The target is a DUF4864 domain-containing protein from Hyphomicrobiales: MEPPLPISLEQALYLIRSTLLTLNDANRSGNYTVLHDLAAPDFQAQNSAADLGENFSDLRRRNFDLYGAALLAPQFTETPALDQNGLLRLVGYFPTKPQQIKFDLVFQVVGGQWRLIAIAVATPEAAQTAAQ

The starting design is an 84-residue minibinder: GGIYEFARASPEAKEVRRLLREVLSPEEVEELQRRLESLPIPDRFPFRIEMDEDGVARLSSDLGVSDEDLRAIVREIRRFLRER

Backbone model:
Amino acid sequence: MEPPLPISLEQALYLIRSTLLTLNDANRSGNYTVLHDLAAPDFQAQNSAADLGENFSDLRRRNFDLYGAALLAPQFTETPALDQNGLLRLVGYFPTKPQQIKFDLVFQVVGGQWRLIAIAVATPEAAQTAAQ
Amino acid sequence: GGIYEFARASPEAKEVRRLLREVLSPEEVEELQRRLESLPIPDRFPFRIEMDEDGVARLSSDLGVSDEDLRAIVREIRRFLRER
């Protein structure tokens, strides 16, 4: 049996929405400093703010708006759980149209706060580049 | 399929991105893709090398790829860059 989740569902939703909105604002502004500075030290060591801009440049170039996806209820594809190292993984999707937006987020506790250690966002091929 | 954009606390993932900036043409991307496809890496999230609109090669996904597999990918990209 997996250990109990040490955060509530509401806290998990906050982490998902806060992280994706931070990424969305960074994509809109071209400024990834906030995303970088909110993350865990090990993430910061491997990813500068400039690196993050390159990593998410396809979403930025397409003006892909994660804002609307953050307003929907996400569906988990894996039960939120801690691994044996205490990392929290939140995996799921937002049921956007015409295709889903998938997320895979990992957090580490640093100084009593959950800080980002991995972020992935999947947008389907031929995503809504001109659909506005 | 889908396009994954990602960042994680993995020096191998960062090294892949750094090395791919040295790949200069679609022809090189196709050859490198063929070499990487010959590696014994699980096919859970198929990785692809794609040239973006600015002419920069990128690995489309490393989710589901172990650190061991990323190290193998790094070694193969380094070999490719030495041999071209």

The site on the target has a strand portion, including K102 to V106 and the largely hydrophobic run from I117 to A122, and a helical portion, including F43, Q46, E54, N55, D58 and R61. All structures and outcomes described here are predictions of a structural model, plausible but untested by experiment.

Each mutant is compared with the parent, meaning the best design so far. Target residues are marked as such, and all others belong to the binder.

We begin with E5I/F6A/A7F, all in strand 1. The model cannot place the starting design reliably, so the old residues have no assignable partners. Introducing these changes lowers the predicted affinity. The mutant cannot be placed either, which makes the comparison tentative, and we keep the parent.

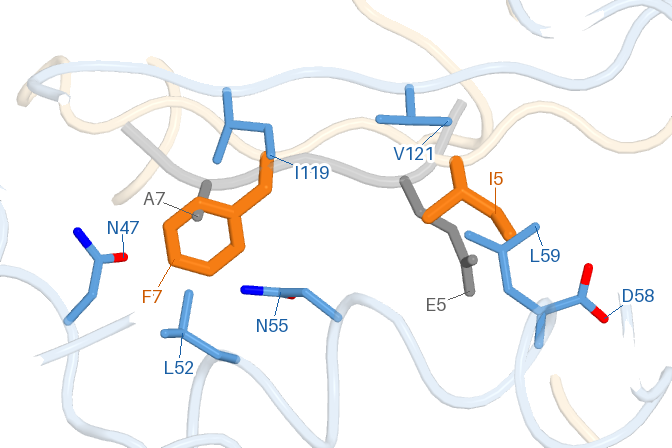
E5I and A7F near target N55, I119 and V121, with old side chains in gray, new ones in orange and target residues in blue. Throughout, dashed lines are the polar contacts of just the one model drawn; the discussion ignores those that don't recur across predictions.

F6I/D52F/L63F removes an aromatic ring from strand 1 and adds rings to strand 2 and a loop. Carrying these changes, the binder is predicted to bind worse than the parent. Neither design docks convincingly, so no contact can be blamed.

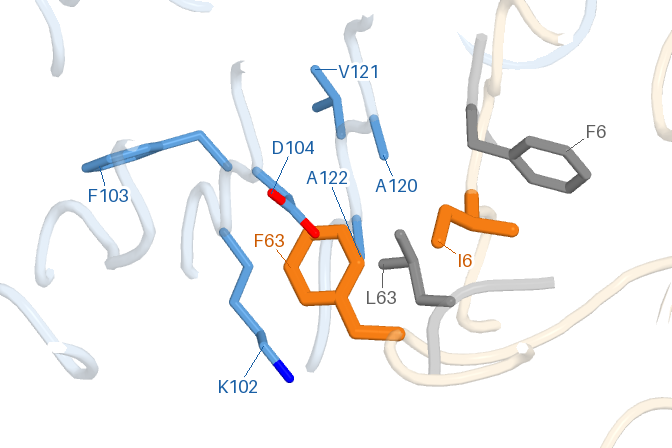
L63F and F6I, with the binders superimposed, near target K102, D104 and A120.

I3V/K14I/D54P shortens a strand 1 side chain and removes charges from helix 1 and a loop. The model's output is impaired binding, again without a trustworthy complex to explain it.

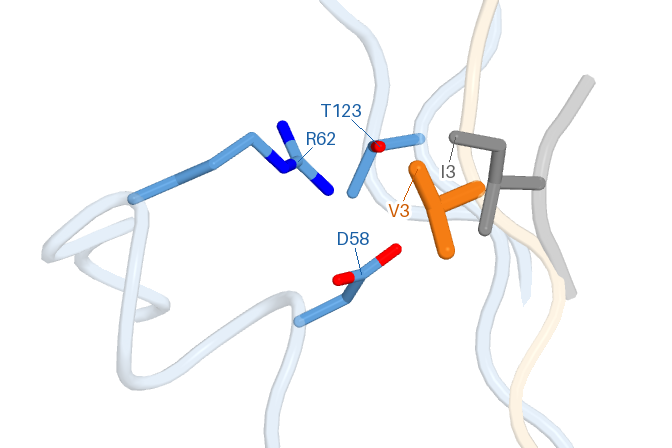
I3V near target D58, R62 and T123.

Y4S/A7L/R17Y trades a ring for a small hydroxyl side chain and enlarges an alanine in strand 1, and puts a ring in helix 1. It yields a binder expected to grip the target less firmly. Its placement is also uncertain, and the starting design remains the parent.

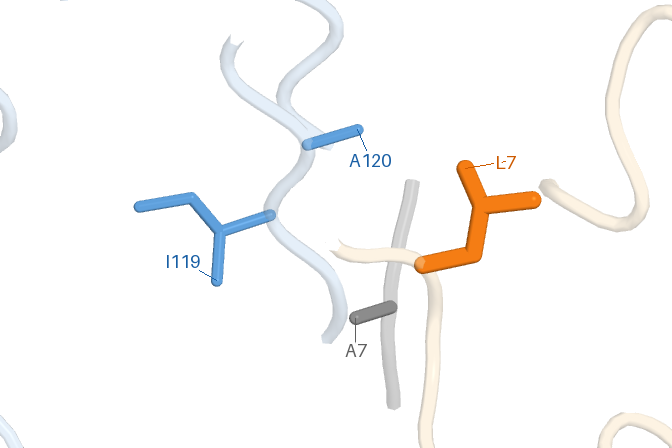
A7L, with the binders superimposed, near target I119 and A120.

I3L/Y4W alters two neighbors in strand 1, reshaping one and enlarging the other. The predicted effect on binding is an improvement, and this mutant becomes the parent. A defined complex now appears: W4 lies against target K102, F103, D104, A120, V121 and A122, while L3 only grazes target V121 and A122. Farther along, A7 and A9 form backbone hydrogen bonds with target I119 and I117, as adjacent strands do in a sheet. The broad indole probably anchors this pairing by covering the small target alanines, although its effect is not separated from that of I3L.

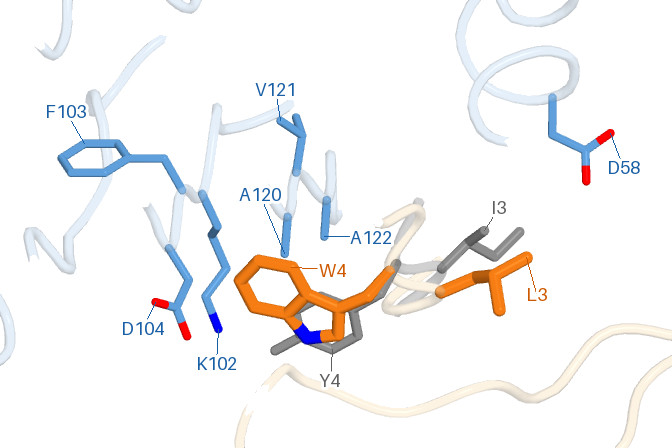
Y4W and I3L near target D58, K102, D104, A120 and A122.

In L3M/R17Y/L63R, the lightly engaged L3 changes along with R17, which hydrogen bonds to target N55, and the loop residue L63, which rests on target D104, A118 and A120. Swap these in and the binder ends up far weaker in the model, with no dependable placement. Arginine might seem a good partner for the target's aspartate, but it probably suits the adjoining alanines less well than leucine does. Losing the R17 hydrogen bond may also contribute.

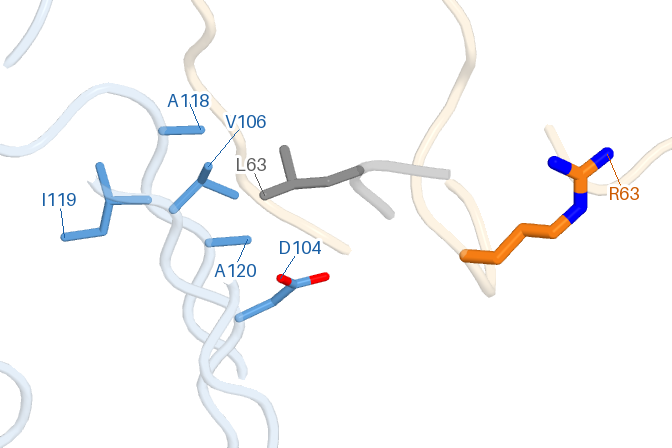
L63R, with the binders superimposed, near target D104, A118 and A120.

A7I/R8D/A9I covers the end of strand 1 and the following loop. Both alanines touch target F43, with A9 also meeting target D42 and I117, while R8 contacts target N47 and A118. Introducing these changes sharply lowers the computed affinity, and no reliable complex remains. A likely reason is crowding: branched isoleucines need more room than alanines and could push the paired backbones apart. The charge reversal may add to the cost.

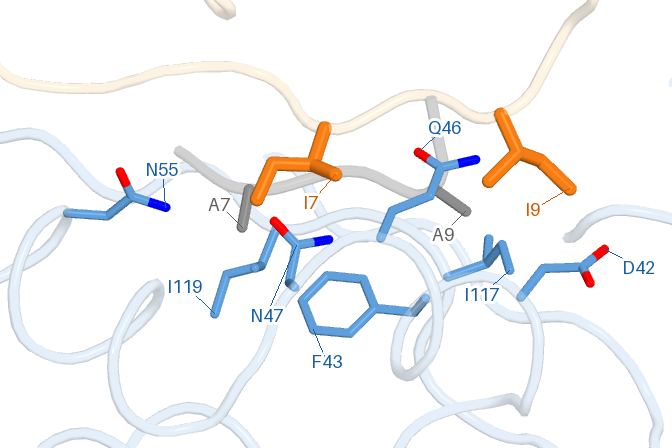
A7I and A9I near target D42, F43, I117 and I119.

W4Y/A9S/R58Y changes the tryptophan on the target strands, the alanine beside target F43, and a strand 3 arginine that hydrogen bonds to target S57 and the backbone of target E54 and N55. With these changes, the binder is predicted to bind much worse than the parent. Its position becomes uncertain. A smaller ring, a hydroxyl in a greasy spot and the loss of arginine's hydrogen bond donors could each be responsible.

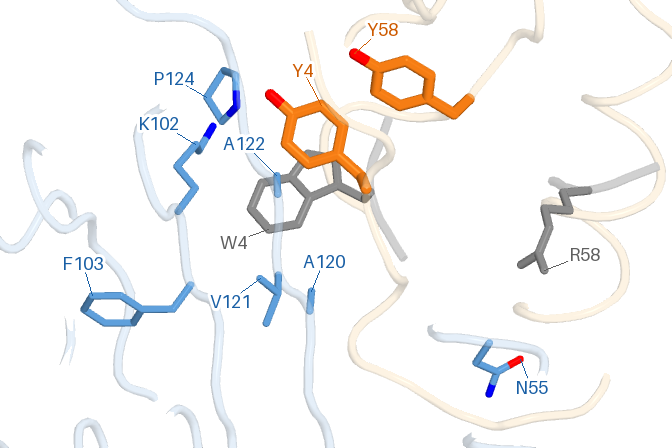
W4Y and R58Y near target N55, K102, A120 and A122.

L3M/R17M/R58Q replaces the peripheral leucine and both arginines that reach target N55. The model reports severely impaired binding and cannot settle on a complex. Methionine cannot donate R17's hydrogen bond, and glutamine has less reach than arginine, so the hold on the target's helix plausibly suffers.

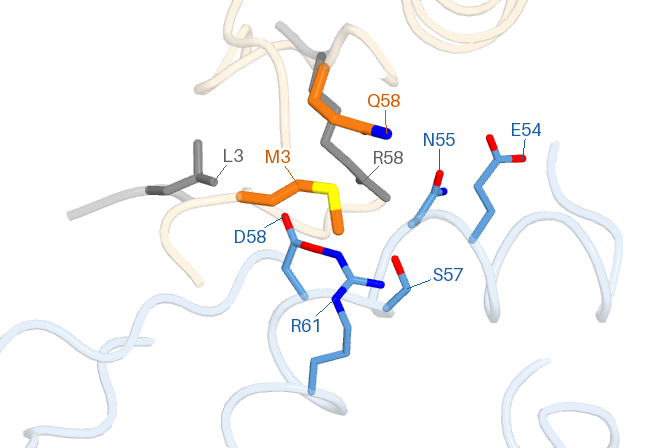
R58Q and L3M, with the binders superimposed, near target E54, N55, S57 and D58.

P46E/V56R/S61E puts charges at one loop position and two in strand 3, none in lasting contact with the target. The result is a binder predicted to grip far more firmly, and it becomes the parent. E46 forms a salt bridge with target K102, E61 brushes target A120, and R56 finds no steady partner. Elsewhere, E53 comes against target R61, while the bridges from R21 to target E54 and from D54 to target R61 disappear. The new bridge is the most direct explanation, since it pairs a charge with the lysine that W4 already lies against, but the three changes are only tested together.

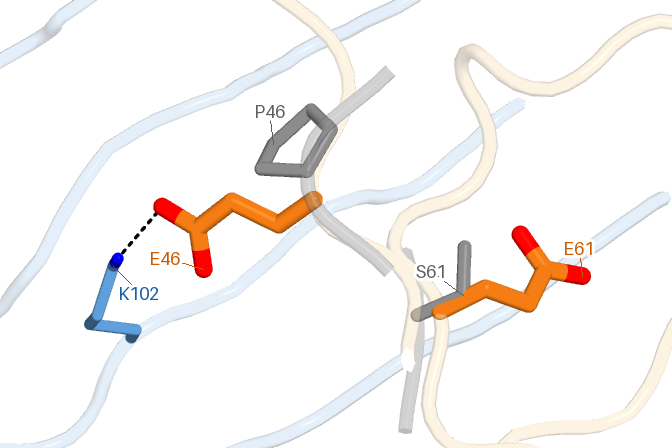
P46E and S61E, with the binders superimposed, near target K102.

E22R/Q33N/P40G alters two loop residues and one in helix 2, all without steady target contacts. The computed effect on binding is a large reduction. E46 loses target K102, R58 and L63 each lose a hydrogen bond, and E61 approaches the like charge of target D104. New bridges from K14 and R21 to target D51 and E54 apparently fail to compensate. Replacing rigid proline with flexible glycine may loosen the chain leading to E46, though any cause here is indirect.

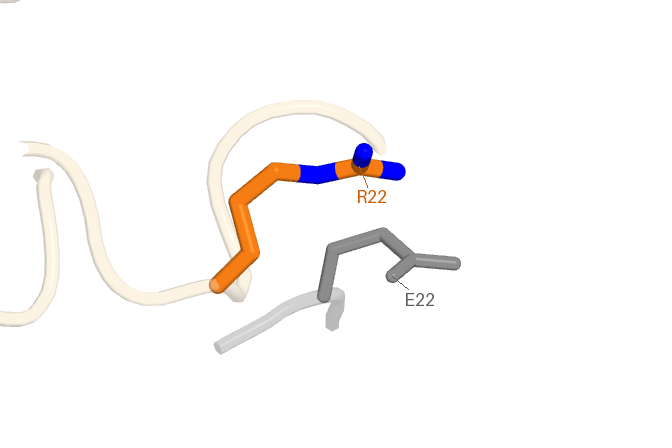
E22R, with no target residue close enough to draw.

In E5I/R8P/K14R, the most connected old residue is E5. It hydrogen bonds to the backbone of target S57, D58 and L59, and its own backbone pairs with target V121. R8 contacts target N47 and A118, and K14 skims target Q46. Make these swaps and the binder ends up much weaker by prediction, without a credible docking. Isoleucine cannot accept hydrogen bonds as a carboxylate does, and proline fits poorly in most strands, so either could unseat strand 1.

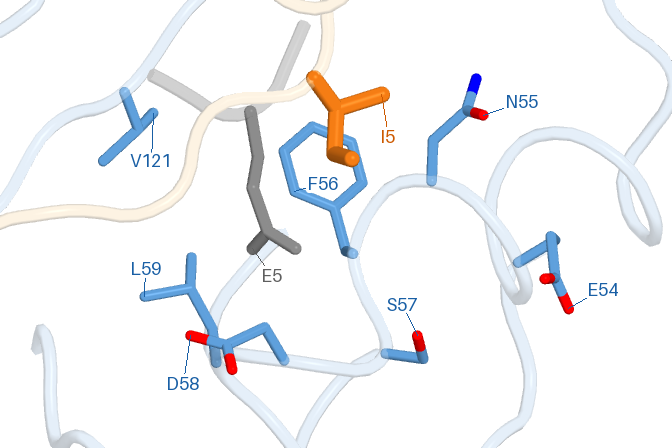
E5I near target S57, D58, L59 and V121.

D62S/L63P/A72E removes an acid lying close to target D104 and adds one in helix 3, off the interface. It also replaces L63, which makes a backbone hydrogen bond to target D104 and covers target A118 to A120. Introducing the set greatly lowers the expected affinity. P63 retains packing against target D104 and A120 only and loses the hydrogen bond, S62 and E72 have no steady partners, and the E46 bridge breaks. These losses seem to outweigh any relief of charge repulsion.

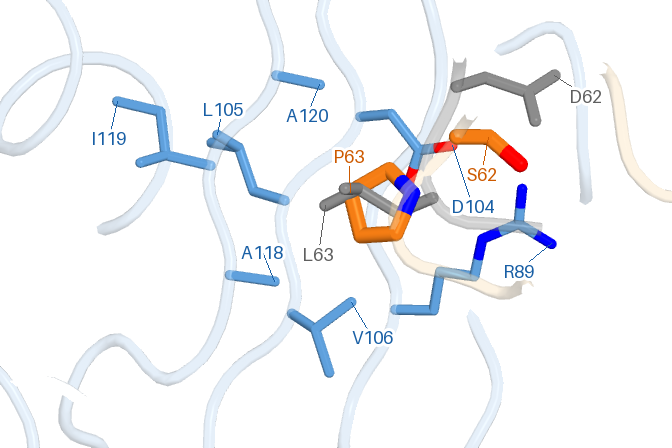
L63P and D62S near target D104, A118, I119 and A120.

V16A/E22R/Q33N trims a helix 1 valine and repeats two earlier changes, all at positions without persistent target contact. Carrying them, the binder is modelled to bind better than the parent, and takes its place. The new residues also stay off the target, but R21 regains its bridge to target E54. That bridge also appeared in E22R/Q33N/P40G, so it cannot alone explain the gain. The contrast between the two mutants suggests that P40G is harmful, V16A helpful, or both.

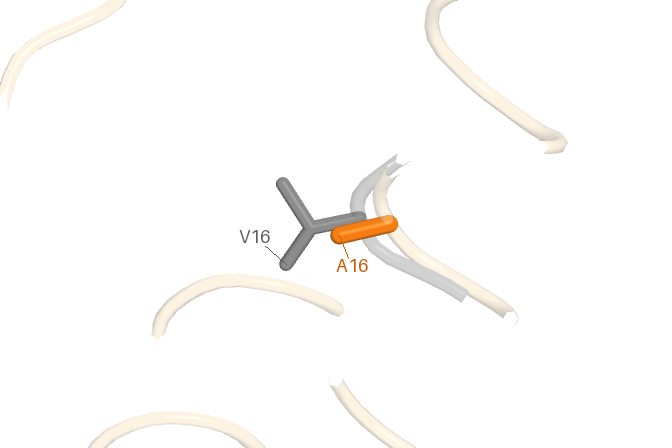
V16A, with no target residue close enough to draw.

L3I/W4Y/R22E restores three starting residues. In the parent, L3 now leans on target D58, W4 spans both target strands, and R22 has no partner. The model's verdict is strongly impaired binding. Y4 keeps target K102, A120 and A122 but gives up target F103, D104 and V121. I3 makes only glancing contact, and the E46 bridge is lost. This supports the idea that tyrosine covers too little of the patch.

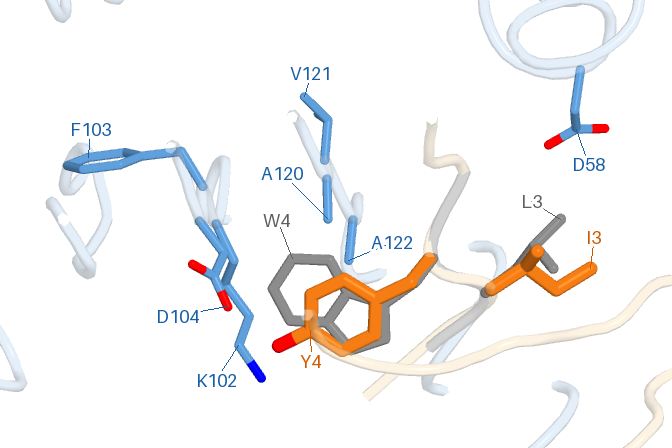
W4Y and L3I near target D58, K102, F103, D104 and A122.

P26E/D54E replaces a helix 2 proline and lengthens a loop acid, neither steadily touching the target. It yields a binder whose predicted grip is far less firm. Yet new salt bridges form, from the binder's E54 to target R61, from K14 to target D51 and from D62 to target R89. Meanwhile E46 loses target K102, and E53 no longer lies against target R61. The location of a salt bridge seems to matter more than the total, though removing the proline may carry its own cost.

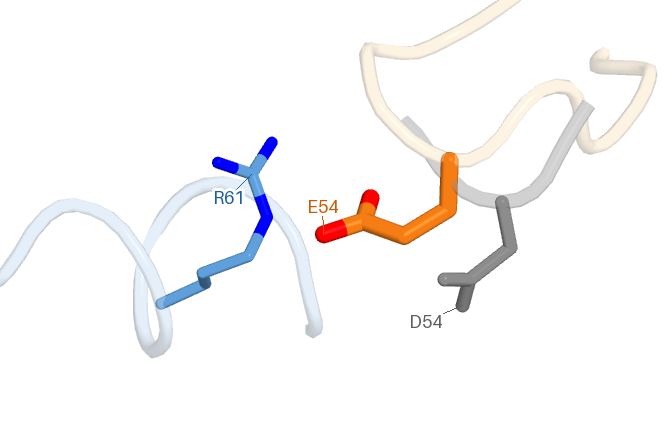
D54E near target R61.

W4H/L63Y changes the two large hydrophobic residues that share target D104 and A120. Judged against the parent, the effect is a steep reduction in predicted binding. H4 touches only target A122. Y63 makes hydrogen bonds with target R89, K102 and D104 and reaches target V91, but leaves target A118 to A120, and the E46 bridge goes again. The added polar contacts probably cannot repay the loss of hydrophobic cover.

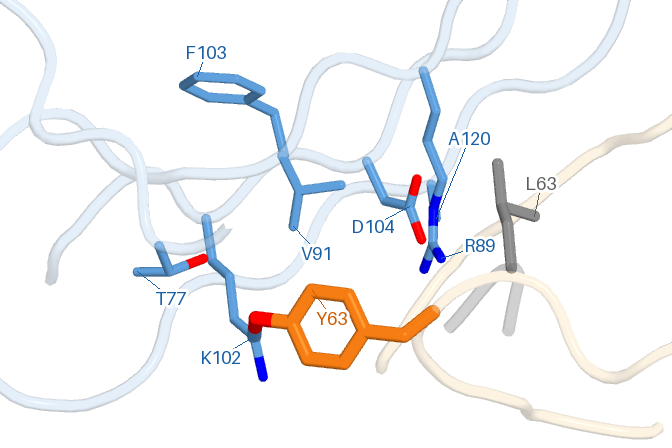
L63Y near target R89, V91, K102 and D104.

W4L/A7L/L63P alters the same pair along with A7, which sits against target F43 and pairs with target I119. With these swapped in, the binder is expected to end up far weaker, and the model can no longer place it. Less coverage at positions 4 and 63 and crowding at position 7 would both fit the earlier mutants.

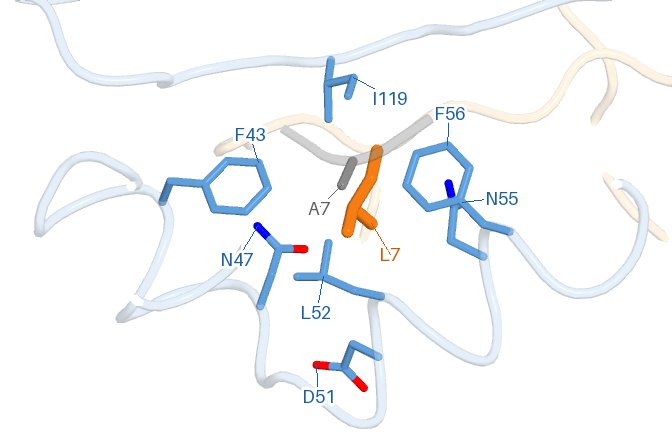
A7L near target F43, L52, F56 and I119.

L24R/S38R/A72R puts arginines in a loop, helix 2 and helix 3, where the old residues have no lasting target contact. Introducing them leaves the predicted affinity about the same, so we keep the parent. None engages the target, which probably explains the tolerance, although W4 loses its contact with target D104.

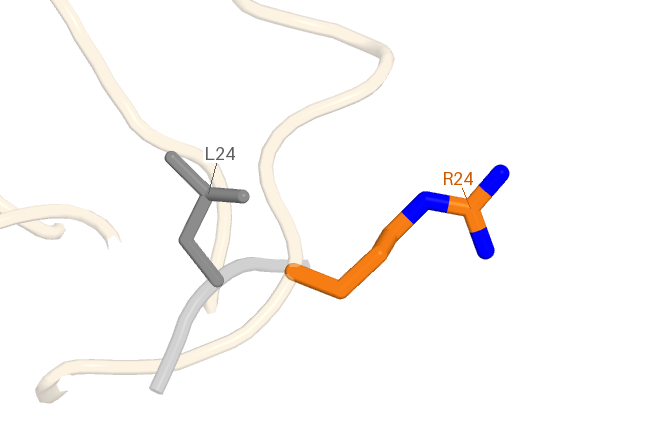
L24R, with no target residue close enough to draw.

The best design overall carries I3L/Y4W/V16A/E22R/Q33N/P46E/V56R/S61E. It has a confidently modelled interface and is predicted to bind far better than the starting design.

Its sequence is: GGLWEFARASPEAKEARRLLRRVLSPEEVEELNRRLESLPIPDRFEFRIEMDEDGRARLSEDLGVSDEDLRAIVREIRRFLRER

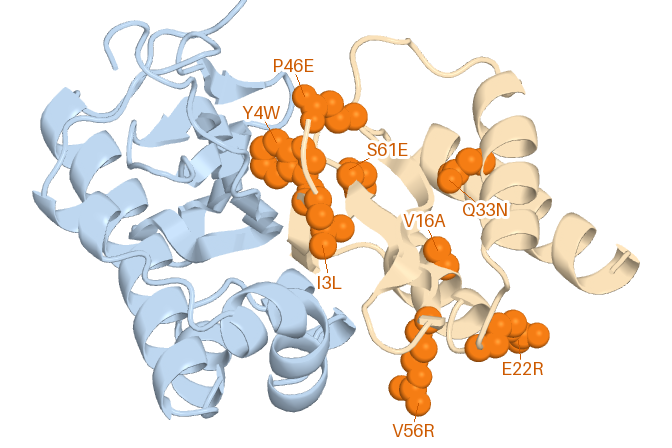
The final complex, with the target in pale blue, the binder in pale orange and side chains that differ from the start as orange spheres.

For this target, the predictions favor a binder strand whose backbone pairs with target I117, I119 and V121. Along that segment they favor a broad tryptophan at position 4, a glutamate at 5 to accept hydrogen bonds from the backbone of target S57 to L59, and small alanines at 7 and 9 beside target F43. Around it they favor leucine at 63 over target A118 to A120, arginines at 17 and 58 reaching target N55, and an acid at 46 paired with target K102, a bridge whose loss repeatedly accompanies large predicted setbacks.

Because the changes come in groups, each preference is an inference. Taken together, the predictions argue against shrinking W4, enlarging A7 or A9, replacing L63 with proline, tyrosine or arginine, and collecting peripheral salt bridges at the expense of the one to target K102. They also suggest care away from the interface, where some changes are tolerated but others shift the contacts that hold the modelled complex together.